Interviewer: The target is an MmcQ/YjbR family DNA-binding protein from Porphyromonadaceae: MDLETLRSYSLSLPHATEEMPFGEDILVCKVAGKIFIVIWLGEGEPSISLKCDPDYAEELRDRYEGIQPGYHLNKRHWNSVYVDQLPDPLVTKLIRHSWNRVIAGLSRRRRMELQLEPLPE

The starting nanobody, numbered sequentially along its chain, is: QVQLVESGGGLVQAGGSLRLSCTASGRSFSSDINAWFRQAPGKEREFLATVRFDDESTYYMDSVKGRFTISRDKGKNTVYLQMDSLKPEDTAVYYCTAVDLDDSGTIYWGQGTQVTVSS

In silico complex, binder last:
Amino acid sequence: MDLETLRSYSLSLPHATEEMPFGEDILVCKVAGKIFIVIWLGEGEPSISLKCDPDYAEELRDRYEGIQPGYHLNKRHWNSVYVDQLPDPLVTKLIRHSWNRVIAGLSRRRRMELQLEPLPE
Amino acid sequence: QVQLVESGGGLVQAGGSLRLSCTASGRSFSSDINAWFRQAPGKEREFLATVRFDDESTYYMDSVKGRFTISRDKGKNTVYLQMDSLKPEDTAVYYCTAVDLDDSGTIYWGQGTQVTVSS
Repeated sequence: MDLETLRSYSLSLPHATEEMPFGEDILVCKVAGKIFIVIWLGEGEPSISLKCDPDYAEELRDRYEGIQPGYHLNKRHWNSVYVDQLPDPLVTKLIRHSWNRVIAGLSRRRRMELQLEPLPE
Repeated sequence: QVQLVESGGGLVQAGGSLRLSCTASGRSFSSDINAWFRQAPGKEREFLATVRFDDESTYYMDSVKGRFTISRDKGKNTVYLQMDSLKPEDTAVYYCTAVDLDDSGTIYWGQGTQVTVSS
């Protein structure tokens, strides 16, 4: 999956916005002010960082070489995802999963105000 | 609650050097991305440089590449900006930023430190 497709899909999710707060090398997408995907635009193999349930993250890392612990090895809730090593349907599923995990961390009041409901994964 | 505090600004002659520091305070904070910005009077805030935690990968805007160096002290939760070959156009308020993805993905900003480069 190329970077334009990753960007477009991420922005298609409810209330998703994009920013490049750290220059041209890093694109972030947010929902309700919280990051749900980091797209790394620098040199090297295309990768993204996604939030993930810790148990599911361990399962994914065991099954797929393209899913690794985040840059910070003690990050239990985020994976590095090397998108060219994975089927596109899995990548889009993991993006929806990350968005769902982020909104689950919002208060109930905040979710109701923004009419945010979990997406089918 | 995380508070970022910049220090090391001041007055320096053109061609000189300064080292800015940014320390997170208030609680344990494990930054994944750090960056430096600046804002000159009457101008928009400008991104300068970023560094990632584990691999220390860096990115620099062309206006500062080769003159500025961003680095981290992982043990002190501190990020630095070494500024060499300073020019009058580098005069600005300098801000650090930090993100801990495990927290909330919030981008934290410091209060800023003034750098003034005289000709």

Designer: All structures and binding outcomes here are computed predictions, not measurements.

Interviewer: Give me a call on D32->E in CDR1 with Y59->K in CDR2: keep, cut, or indifferent?

Designer: Cut; predicted binding worsens. D32 forms a salt bridge with the target's K75, and Y59 rests against its D25. The variant has no reliable pose, so I can't describe new contacts or blame either mutation alone.

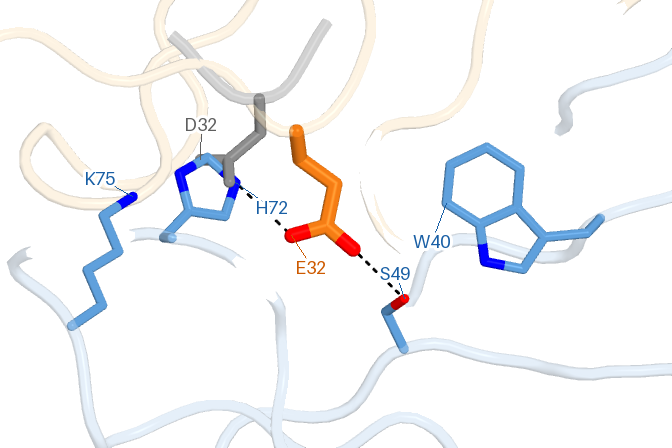
D32->E near target W40, S49, H72 and K75, with the old side chain gray, the new one orange and target residues blue. The close-ups each come from a single predicted structure, whose polar contacts are dashed; the text follows the consensus of the predictions, so the two can differ.

Interviewer: Your verdict on T106->E in CDR3: tighter, looser, or the same?

Designer: Tighter, as modelled. Threonine has no lasting contact, while the longer, negative glutamate lies against the target's K34 and forms a salt bridge. That pairing probably outweighs a few contacts lost elsewhere in CDR3. This becomes the best design so far.

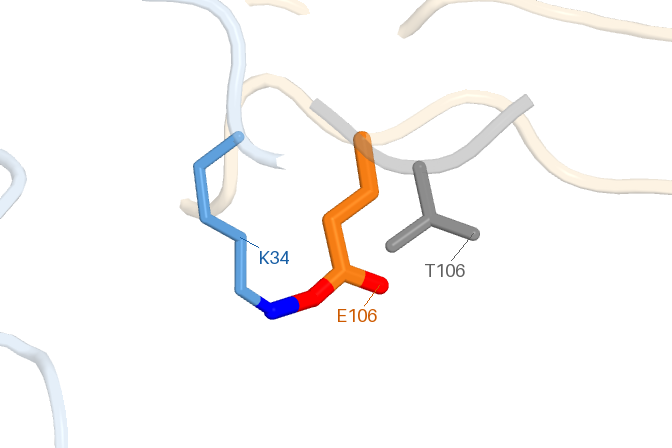
T106->E beside target K34.

Interviewer: Suppose I say R52->F in CDR2 would impair recognition of the target. True?

Designer: Not true; recognition is predicted to improve, and the mutation stays. Arginine lies against target W40, whereas phenylalanine meets I26, W40 and H72, a largely hydrophobic patch that plausibly suits an uncharged ring. The pose shifts too: the binder's D54 gains a hydrogen bond to target H72, while its I33 leaves I26 and W40.

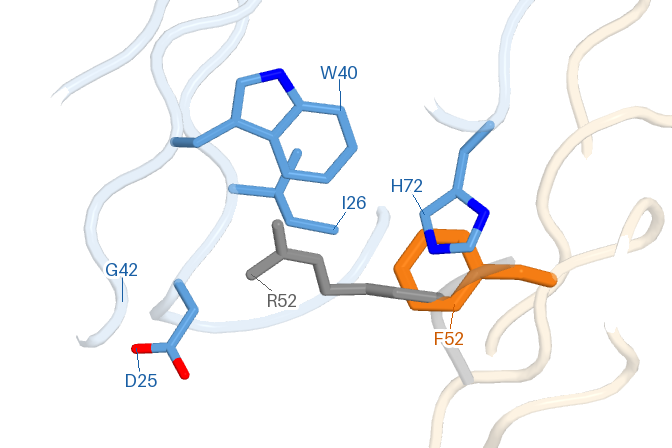
R52->F among target D25, I26, W40, G42 and H72.

Interviewer: Would you keep or cut F52->N at that same position?

Designer: Cut; predicted binding worsens sharply, and no dependable pose emerges. Small, polar asparagine presumably cannot replace the ring's cover over target I26, W40 and H72.

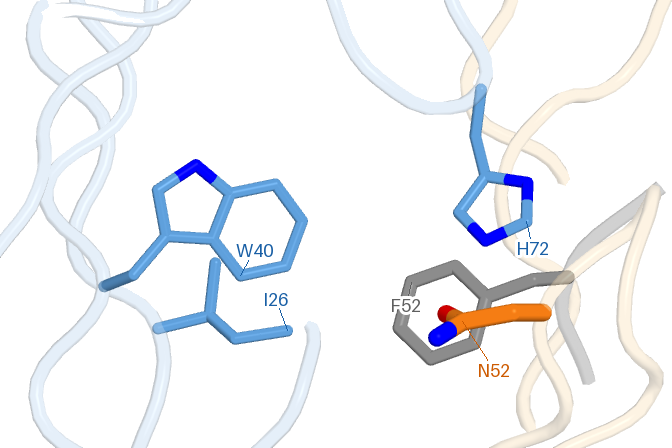
F52->N with target I26, W40 and H72.

Interviewer: Is binding tighter, looser, or the same with L101->F in CDR3?

Designer: Tighter, by prediction, so we carry it forward. Leucine touches target I35, L73 and W78. Phenylalanine keeps those, reaches V38 and adds a backbone hydrogen bond to W78. The larger side chain seems to fill this hydrophobic pocket better.

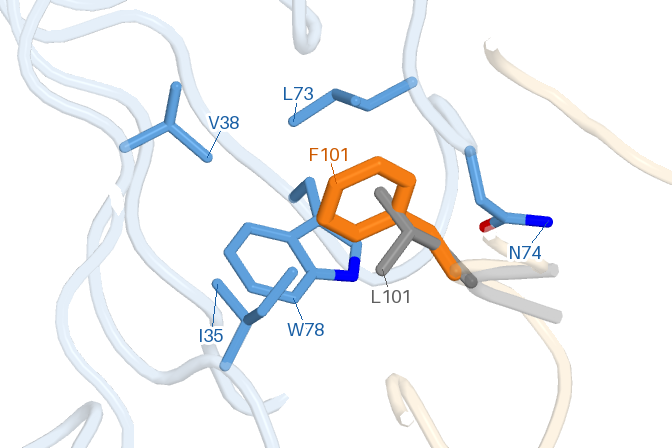
L101->F among target I35, V38, L73, N74 and W78.

Interviewer: D55->S in CDR2 would impair recognition. True?

Designer: True, and severely so in the prediction. Aspartate only grazes target Y71 and H72, and serine makes no stable contact. However, the binder's neighboring D54 loses its hydrogen bonds and packing with H72, so D55 may help position that loop.

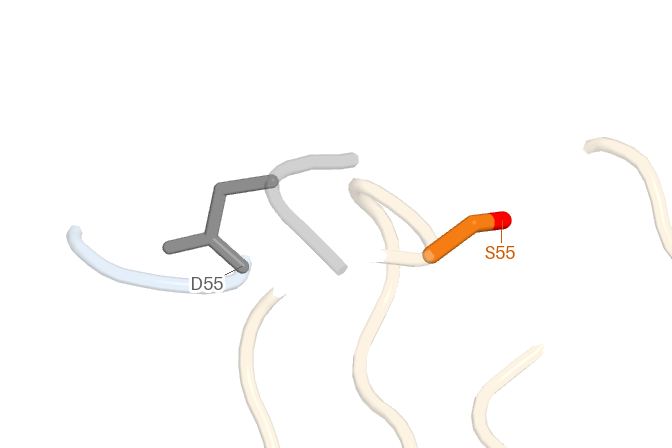
D55->S, with the old binder laid onto the new pose and no target residue close enough to draw.

Interviewer: What's your call on D55->E?

Designer: Cut; predicted binding is again much worse. Glutamate also finds no lasting contact. The binder's F53 gains contacts along target H72 to N74, but D54 loses its bond to the H72 backbone, and A35 and T50 let go of target F22. Charge alone is apparently insufficient, and aspartate's shape may matter.

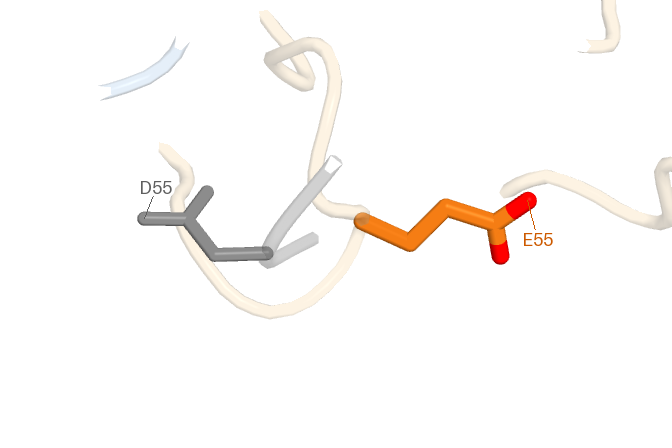
D55->E, with the old binder overlaid on the new pose and no target residue near enough to show.

Interviewer: Give a verdict on D32->Y in CDR1 together with V99->A in CDR3.

Designer: Predicted to be tighter, and both enter the best design so far. By now D32 only brushes target H72, whereas tyrosine spreads across H72, L73 and N74. Alanine keeps valine's contact with target F22, and the binder's I33 gains L73. The ring's broad surface is a tempting explanation, but neither mutation is tested alone.

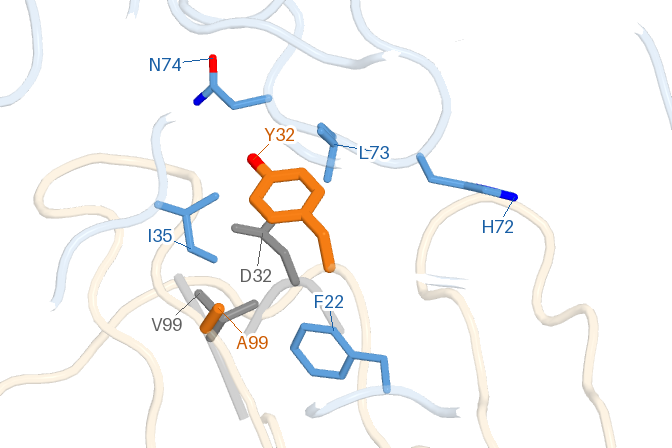
D32->Y and V99->A with target F22, I35, H72, L73 and N74.

Interviewer: Is it true that S104->N in CDR3 would impair recognition?

Designer: No; predicted recognition stays about steady, and S104 remains. Serine hardly reaches target K34, while asparagine hydrogen-bonds to it. Elsewhere, the binder's I107 gains target V28 and its I33 loses L73. An exposed hydrogen bond may add little, since water competes for it.

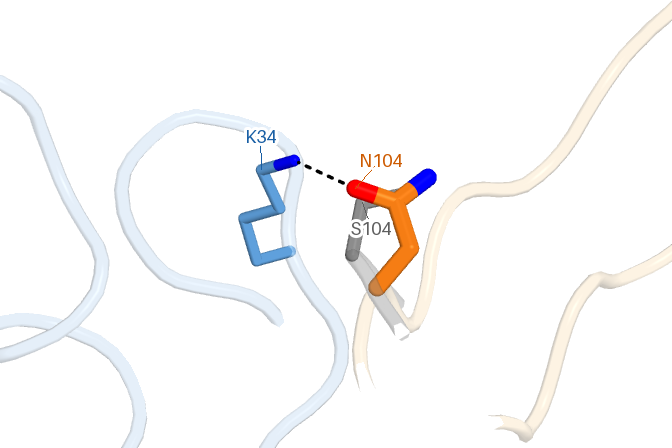
S104->N beside target K34.

Interviewer: Keep, cut, or indifferent on F101->R with D103->E, both in CDR3?

Designer: Cut; modelled binding falls steeply. Phenylalanine contacts target F22, I35, V38, L73 and W78. Arginine retains only L73, adding a backbone hydrogen bond to N74. Glutamate preserves D103's backbone bond to target K51 and picks up H77. I suspect the vacated hydrophobic pocket, though the pairing prevents a firm attribution.

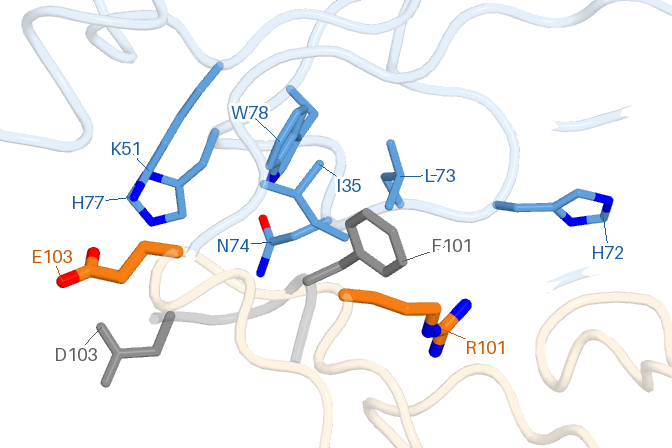
F101->R and D103->E with target I35, K51, H72, L73, N74, H77 and W78.

Interviewer: Tighter, looser, or the same for I33->Y in CDR1?

Designer: Much looser, the prediction says. Tyrosine keeps isoleucine's contacts with target F22 and L73, and adds packing on H72 and a hydrogen bond to its backbone. But the binder's D54 loses its own bond to that backbone, and Y32 loses target L73 and N74. The bulkier ring seems to gain at its neighbors' expense.

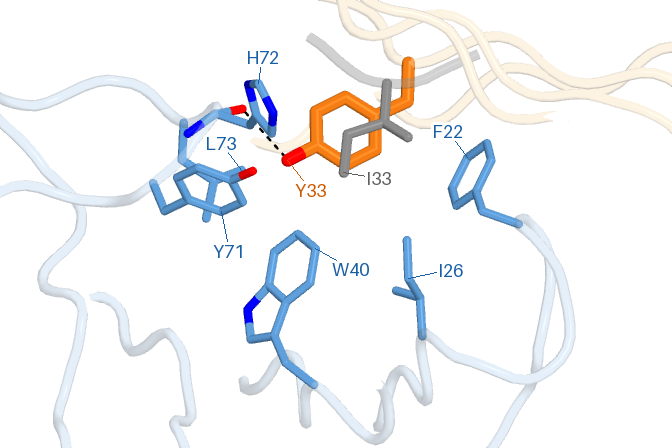
I33->Y among target F22, I26, W40, Y71, H72 and L73.

Interviewer: Back in CDR2, F52->L would impair recognition. True?

Designer: True; the predicted loss is large. Leucine still touches target W40 and H72 but misses I26, and a new contact from the binder's F53 to H72 doesn't compensate. Taken with arginine and asparagine, this suggests the site wants a broad hydrophobic ring.

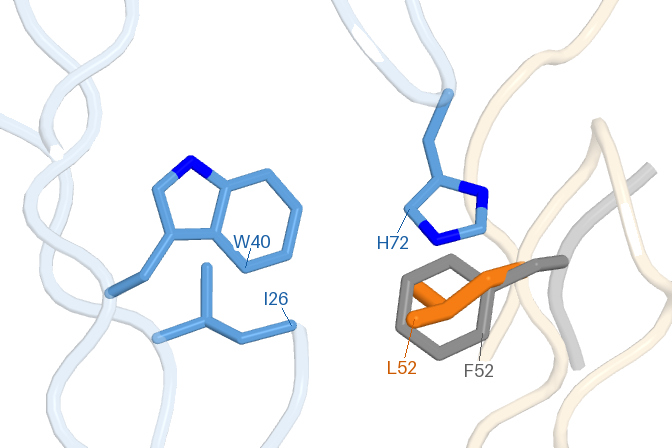
F52->L with target I26, W40 and H72.

Interviewer: How do you call A99->L in CDR3?

Designer: Cut; computed binding is far worse. Leucine keeps alanine's contact with target F22 and adds I35, and CDR2 gains contacts, including a salt bridge from D54 to target K75. Yet the binder's Y32 and I33 both lose target L73, and Y32 also loses N74. Extra bulk here probably disturbs how CDR1 sits.

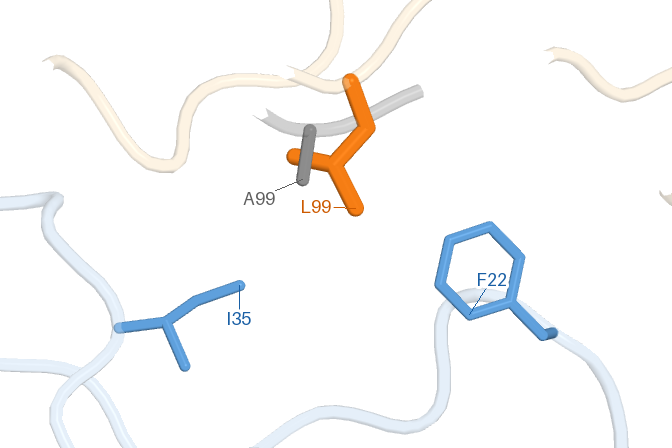
A99->L beside target F22 and I35.

Interviewer: And the verdict on I107->V in CDR3?

Designer: Tighter in the model, making this the best design so far. Isoleucine touches target E19, P21, K30 and I35, while valine keeps just the nonpolar P21 and I35. Trimming a greasy group beside charged residues might help, but the contacts don't clearly explain the gain.

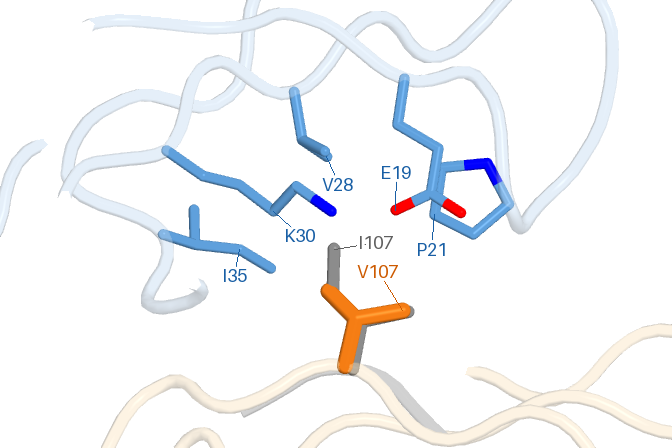
I107->V among target E19, P21, V28, K30 and I35.

Interviewer: Would S28->G in CDR1 impair recognition?

Designer: No; it is expected to stay about level, so S28 stays. Neither serine nor glycine engages the target consistently, which fits the lack of effect.

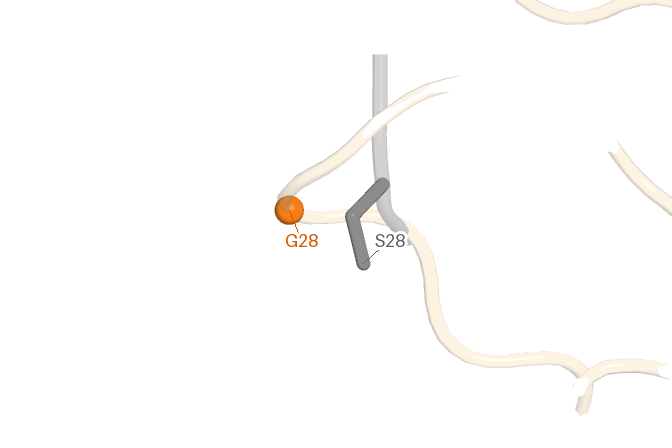
S28->G, with no target residue close enough to draw.

Interviewer: Keep, cut, or indifferent on N34->S in CDR1?

Designer: Indifferent; predicted binding is essentially flat, and N34 remains. Both side chains just skim target F22. The binder's D102 and D103 gain polar contacts, while its Y32, I33 and F101 lose some packing, and these changes may cancel.

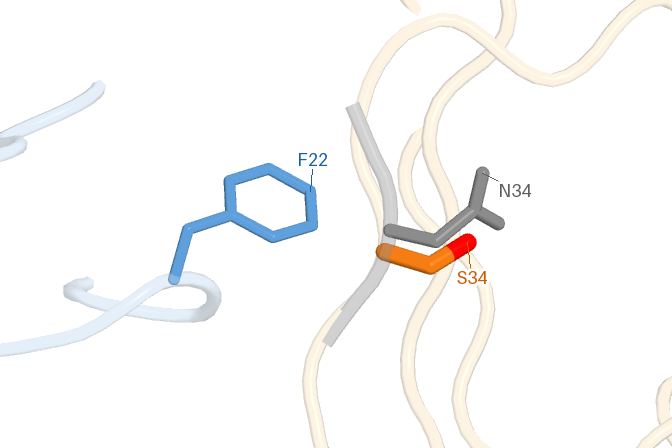
N34->S beside target F22.

Interviewer: Which design comes out best overall?

Designer: The one carrying D32->Y, R52->F, V99->A, L101->F, T106->E and I107->V. It is predicted to bind far better than the start, with a confidently modelled interface.

Its sequence is: QVQLVESGGGLVQAGGSLRLSCTASGRSFSSYINAWFRQAPGKEREFLATVFFDDESTYYMDSVKGRFTISRDKGKNTVYLQMDSLKPEDTAVYYCTAADFDDSGEVYWGQGTQVTVSS

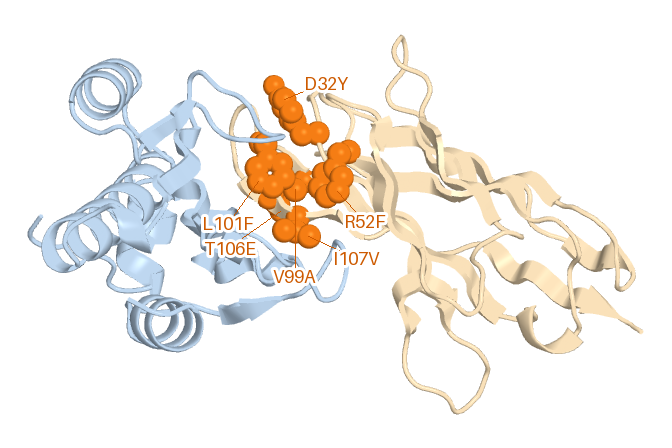
The whole final complex, with the target pale blue, the binder pale orange and side chains that differ from the start as orange spheres.

Interviewer: What does this target want from a binder?

Designer: The predictions favor well-fitted hydrophobic packing, supported by polar contacts. They favor an aromatic ring at binder position 52 against target I26, W40 and H72, and another at 101 against F22, I35, V38, L73 and W78. Tyrosine at 32, lying along the target's H72 to N74 loop, does well in combination with alanine at 99.

The target's P21 and F22 are enclosed by the CDRs and by framework F37, F47 and W109. Around them, modest side chains fare best: isoleucine at 33, alanine at 99 and valine at 107. For polar contacts, the predictions favor glutamate at 106 opposite target K34, and D54 bonded to target H72 with aspartate retained at 55.

They argue against smaller or polar replacements for F52, extra bulk at 33 or 99, and probably a charge at 101. A new contact is not enough in itself, particularly when its neighbors lose theirs.